# Minibinder design review: GlcG

The target is protein GlcG from Arthrobacter.

Target sequence: MYERPTLSHEAASGIMQAVLGSTHHQNGAPAGVACAIVGSLGELIAFGAQDGCGALPRKLASRKAYTSLILRRTTTEVKAAVDAGQIDMDRLNDPELAPMPGGAPLLVDGVIVGAIGISGLPPADDAAIAEEAAAAFNVTTTGSAASQTMQ

Starting binder sequence: MSDVKKLGKKIVKEHPGLSERAKKFLARQLALIPVLFKFVPPSEREERLKRIKKELLKLLKKKN

This is the structural model for those sequences.
Amino acid sequence: MYERPTLSHEAASGIMQAVLGSTHHQNGAPAGVACAIVGSLGELIAFGAQDGCGALPRKLASRKAYTSLILRRTTTEVKAAVDAGQIDMDRLNDPELAPMPGGAPLLVDGVIVGAIGISGLPPADDAAIAEEAAAAFNVTTTGSAASQTMQ
Amino acid sequence: MSDVKKLGKKIVKEHPGLSERAKKFLARQLALIPVLFKFVPPSEREERLKRIKKELLKLLKKKN
Repeated sequence: MYERPTLSHEAASGIMQAVLGSTHHQNGAPAGVACAIVGSLGELIAFGAQDGCGALPRKLASRKAYTSLILRRTTTEVKAAVDAGQIDMDRLNDPELAPMPGGAPLLVDGVIVGAIGISGLPPADDAAIAEEAAAAFNVTTTGSAASQTMQ
Repeated sequence: MSDVKKLGKKIVKEHPGLSERAKKFLARQLALIPVLFKFVPPSEREERLKRIKKELLKLLKKKN
């Protein structure tokens, strides 16, 4: 029997809604951000976008989450590794990967259970939102928030 | 009033020298953690709140 912890739909939707509800420019204007949450197999669990979010950020949010899950690190770290020649994206040959800042893994006790992806702002802002949301998840969920095991 | 929001107010009061970067980080944590805390079983909430405080203070030191 194979078991892999994954993120519940309810928790993923809650994270996404809280991120979108709390993300604005400093001047109060809508940020136009897309947010995607993927589970432990890379499956999209939750997606939402603020009004004003363009078509490309909507596609990139899920790809950033997926990339973070698959490569097991933030997509800021993935981009740095690609730039340093440590990861060859062409050899991976996965068109769903997007090595762009704004993705972060979601962990329970050091085990990745999913990932979040943020797109629509400058790269550092996308990354900050994703990484701070992951920090909130990781701080709260140590020991108990992993969804059902795959038994 | 959420126990997590009360914790956040206490942290700000007890640490008046937080940088603007650390304050923004804390504000995002306080928007997100209460949503996630609802998934903590009631029997574990008291212990988990103590862990959240401890871990938030560690992360705030890094941001400050």

All structures and changes in binding described here are computed predictions, not measurements.

## 1. I52->A

Binder I52, in helix 3, rests against target V139 and T140. With the starting sequence as the working design, I52->A sharply lowers predicted affinity. Alanine only grazes V139, and binder I33 loses target A136. The short side chain probably leaves a gap where isoleucine supplies hydrophobic bulk.

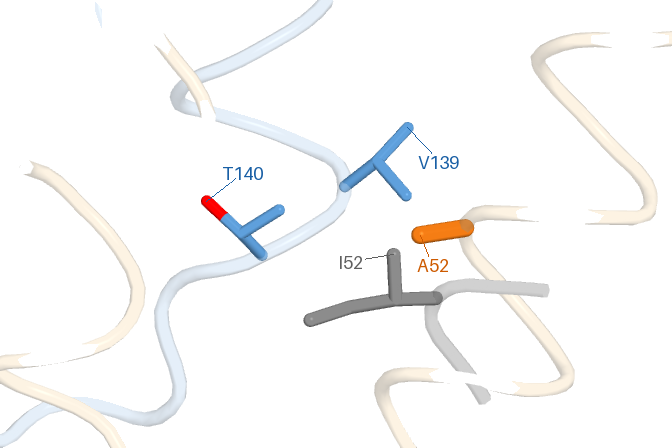
I52->A beside target V139 and T140, with the old side chain gray, the new one orange and target residues blue. Dashes in these pictures mark polar contacts in a single prediction; the text counts only contacts that most of the models share.

## 2. R48->E

Binder R48, in helix 3, hydrogen-bonds to the backbone of target T140 and T142. If we introduce R48->E, we expect much looser binding. Glutamate finds a hydrogen bond to target S144, but the backbone bonds disappear. The target helix ends here, and its exposed carbonyls likely favor a positive hydrogen-bond donor over an acid.

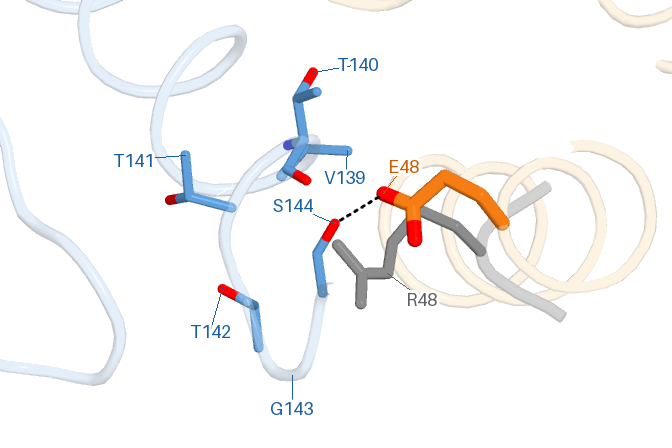
R48->E beside target residues V139 through S144.

## 3. I33->R

Binder I33, in helix 2, lies against target A136. The I33->R variant is predicted to bind less avidly than the working design. Arginine still reaches A136, but binder Q29 loses its hydrogen bonds to the backbone of target E132 and A136. Despite gains elsewhere, a long, charged side chain seems to disturb this snug patch.

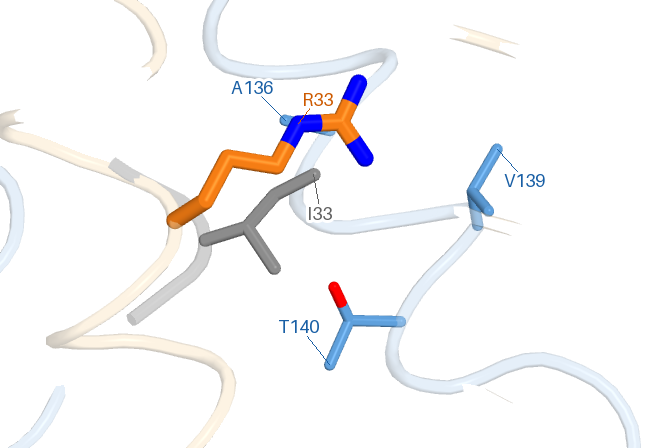
I33->R with target A136, V139 and T140.

## 4. F39->H

Binder F39, in helix 2, covers target E10 and A11. Against the working design, F39->H lowers predicted affinity. Histidine keeps E10 but gives up A11, suggesting that a smaller, more polar ring covers this surface less well.

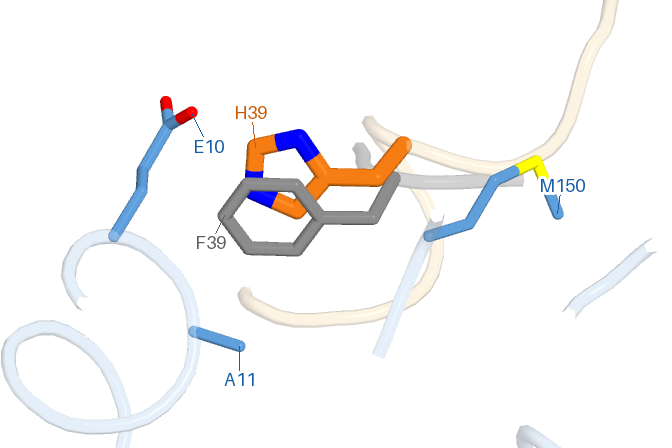
F39->H near target E10, A11 and M150.

## 5. L32->F

Binder L32, in helix 2, nestles among target A18, V19, A133 and A136. With L32->F, we expect binding to hold roughly steady. Phenylalanine retains these neighbors and adds target E132, while binder I52 slips off target V139. The site appears to accept a larger hydrophobic group without rewarding it, and leucine stays.

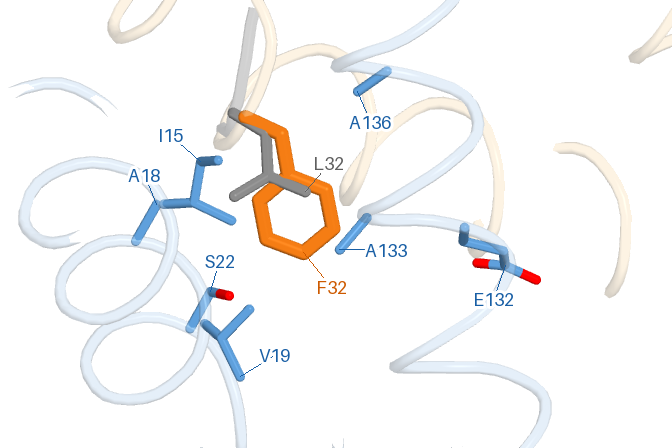
L32->F among target A18, V19, E132, A133 and A136.

## 6. E55->A

Binder E55, in helix 3, leans on target V139. The E55->A variant is predicted to bind about as well as the working design. Alanine also touches V139, so the carboxylate probably contributes little on balance. The swap is not kept.

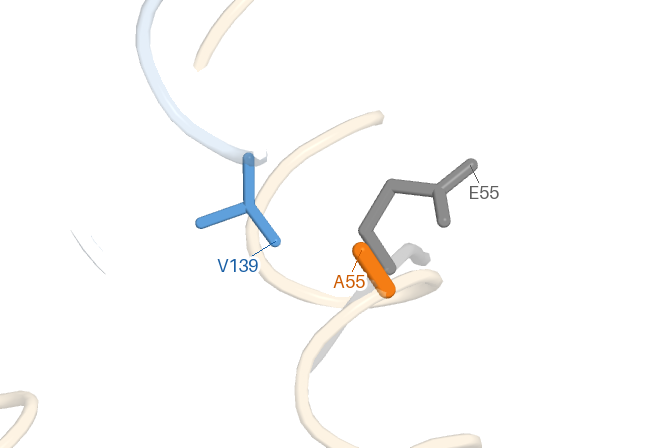
E55->A beside target V139.

## 7. I52->E

This swap puts an acid where binder I52 meets target V139 and T140. Relative to the working design, I52->E greatly lowers predicted affinity. Glutamate hydrogen-bonds to T140, including its backbone, but the nonpolar packing is gone. Those bonds probably cannot repay the cost of taking a charge out of water.

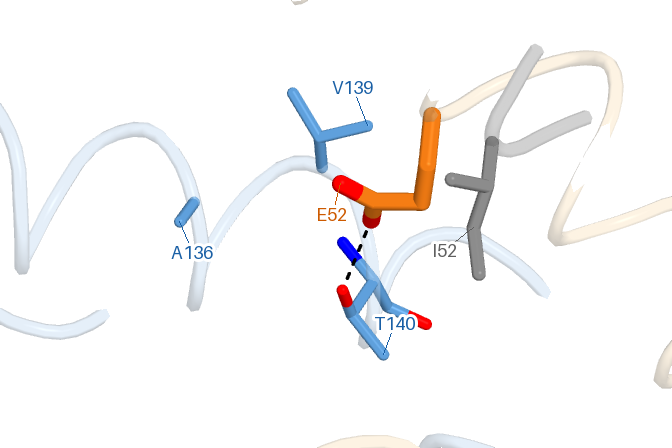
I52->E with target A136, V139 and T140.

## 8. I33->L

Here binder I33, the neighbor of target A136, is exchanged for its isomer. If we introduce I33->L, the prediction is essentially unchanged binding. Leucine maintains the A136 contact. Taken with the arginine variant, this suggests that a medium-sized hydrophobic residue matters more than its exact branching. The working design retains isoleucine.

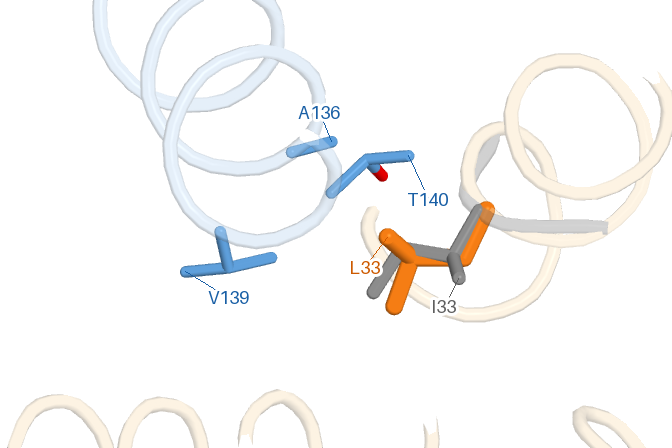
I33->L with target A136, V139 and T140.

## 9. I52->M

Methionine offers a flexible, unbranched replacement for binder I52 against target V139 and T140. The I52->M variant is expected to bind less avidly than the working design. It touches V139 but not T140. The loss is milder than with alanine or glutamate, which suggests that hydrophobic bulk helps and that isoleucine's shape fits best.

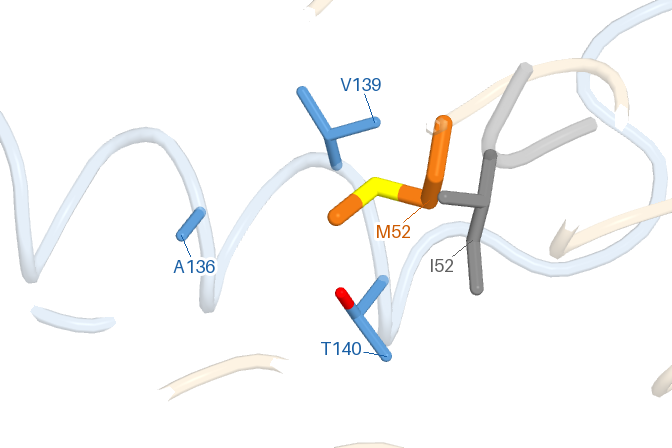
I52->M with target A136, V139 and T140.

## 10. L32->R

This swap brings a charge to binder L32, amid target A18, V19, A133 and A136. Compared with the working design, L32->R reduces predicted affinity. Arginine keeps A18 and hydrogen-bonds to target S22, but leaves the other neighbors behind. Its charged tip likely seeks polar company, vacating a site that leucine or phenylalanine fills.

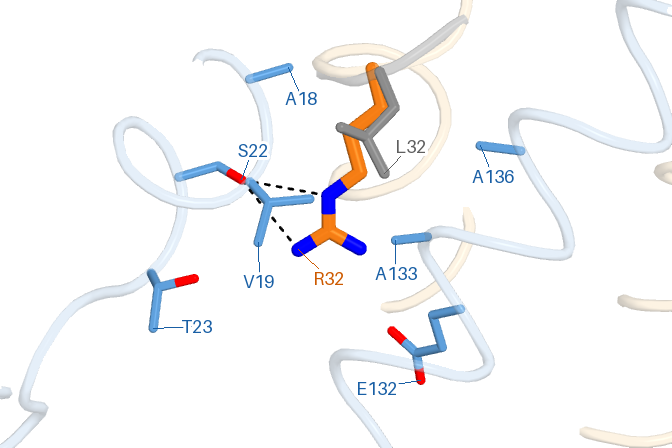
L32->R near target A18, V19, S22, A133 and A136.

## 11. V40->T

Binder V40, in the loop after helix 2, only brushes target T140. With V40->T, we expect looser binding. Threonine has no persistent contact with the target. So small a change in contacts explains little, though the hydroxyl may unsettle the loop.

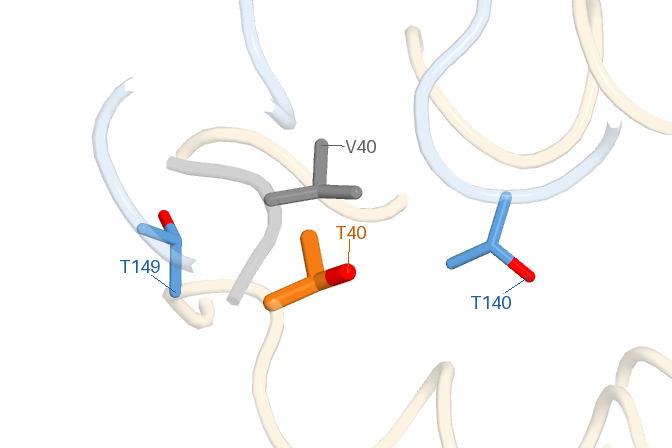
V40->T near target T140 and T149.

## 12. F39->K

Lysine replaces the ring of binder F39 over target E10 and A11. The F39->K variant is predicted to bind less avidly than the working design. It forms a salt bridge with E10 but loses A11, and binder V35 lifts off target G14. As with histidine, nonpolar coverage seems to be what is missing, and the charge pair does not make up for it.

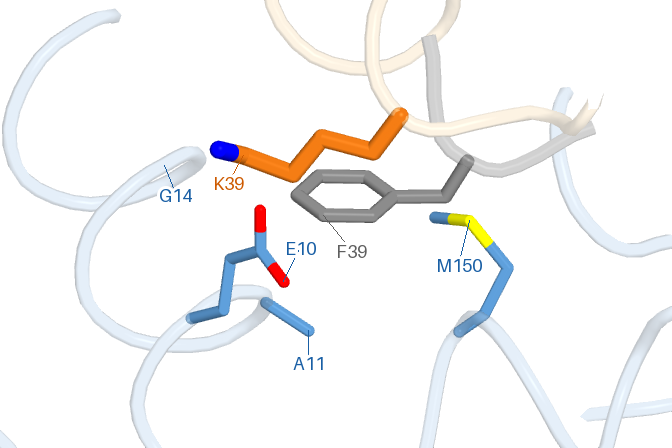
F39->K near target E10, A11, G14 and M150.

## 13. E55->Q

Binder E55, against target V139, trades its acid for an amide. With the working design as the baseline, E55->Q raises predicted affinity, and the swap is carried forward.

Glutamine keeps V139, adds packing against target A135 and hydrogen-bonds to its backbone. Since alanine makes little difference, charge removal alone is an unlikely explanation. The amide's reach and ability to donate a hydrogen bond may be what helps. Nearby, binder R28 gains contact with target S22 and binder L32 with target I15, while binder Q29 lets go of target A136.

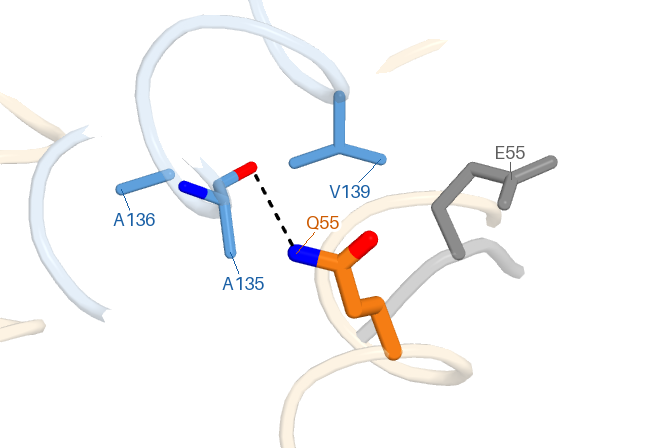
E55->Q with target A135, A136 and V139.

## 14. L36->V

Binder L36, in helix 2, sits among target I15, A136, F137 and T140. If we introduce L36->V into the working design, now carrying Q55, we expect looser binding. Valine no longer reaches A136, and binder Q55 loses its bond to target A135. The shorter residue probably underfills the pocket, and its beta branch is also less suited to a helix.

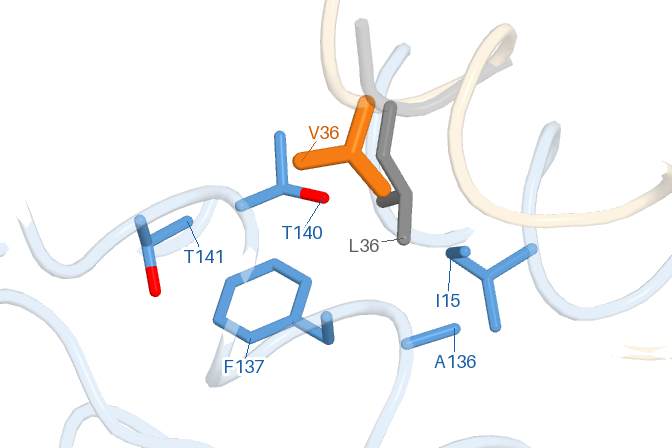
L36->V among target I15, A136, F137 and T140.

## 15. Q29->L

Binder Q29, in helix 2, hydrogen-bonds to the backbone of target E132. The Q29->L variant is predicted to bind far less avidly than the working design. Leucine touches target E132, A135 and A136 but cannot make that bond, and binder R28 loses target S22 and I129. The amide likely acts as an anchor that extra nonpolar contact cannot replace.

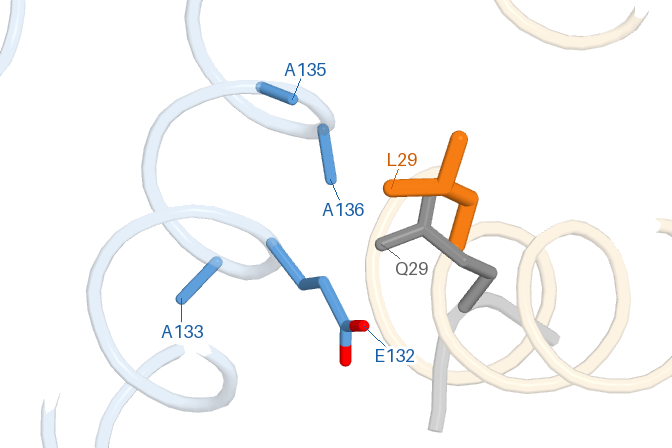
Q29->L with target E132, A133, A135 and A136.

## 16. R51->S

In the working design, binder R51 in helix 3 hydrogen-bonds to the backbone of target T142 and G143. R51->S leaves predicted affinity near baseline and is not adopted. Serine merely skims T142, so these bonds to a loop may be worth little. Binder Q55 also loses its A135 bond while binder Q29 regains target A136, a reminder not to credit any single bond too firmly.

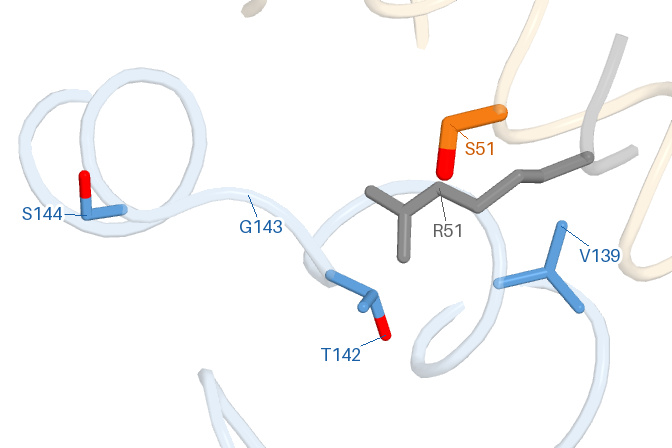
R51->S near target V139, T142, G143 and S144.

## 17. K53->E

Binder K53, in helix 3, makes no lasting contact with the target. With K53->E, the prediction is tighter binding, and the swap joins the working design. Glutamate stays clear of the target too, so contacts do not explain the gain. One possibility is that an acid steadies this lysine-rich helix by easing charge repulsion.

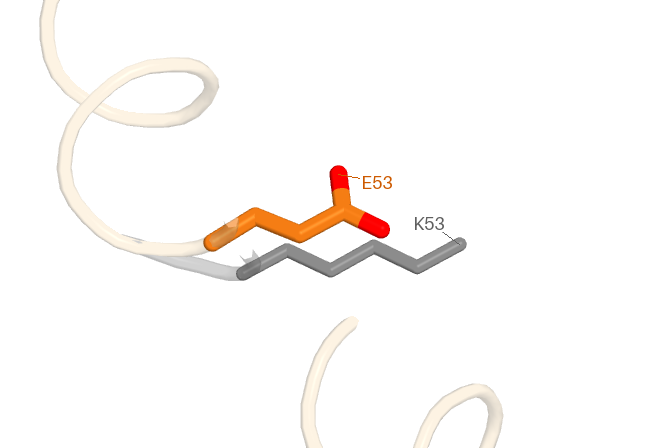
K53->E, with no target residue close enough to be drawn.

## The resulting design

The best design carries E55->Q and K53->E. It is predicted to bind far better than the start, with a confidently modelled interface.

Final binder sequence: MSDVKKLGKKIVKEHPGLSERAKKFLARQLALIPVLFKFVPPSEREERLKRIEKQLLKLLKKKN

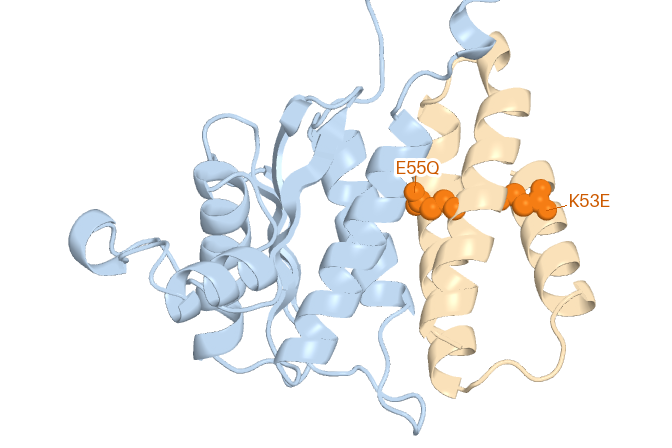
The whole final complex, with the target pale blue, the binder pale orange and side chains that differ from the start as orange spheres.

## What this target wants

The predictions favor a hydrophobic center. Binder L32, I33 and L36 cover the surface around target I15, A18, A133, A136 and F137. Position 32 accepts leucine or phenylalanine, position 33 accepts isoleucine or leucine, and position 36 prefers leucine to valine. On the flanks, the favored residues are phenylalanine at 39 over target E10 and A11, isoleucine at 52 against target T140, and valine at 40.

Around this center, the predictions favor hydrogen-bond donors that reach the target's backbone: binder Q29 to target E132, binder R48 to target T140 and T142, and binder Q55 to target A135. Binder R28 and K63 form salt bridges with target E132, though neither position is tested by a swap. Binder R51 appears dispensable, and position 53 prefers glutamate to lysine away from the interface.

The swaps to avoid, by these predictions, are those that put charge at binder positions 32, 33, 39 or 52, shrink 36 or 52, or remove the donors at 29 and 48. In these variants, a new hydrogen bond or salt bridge does not compensate for giving up a well-fitted hydrophobic residue.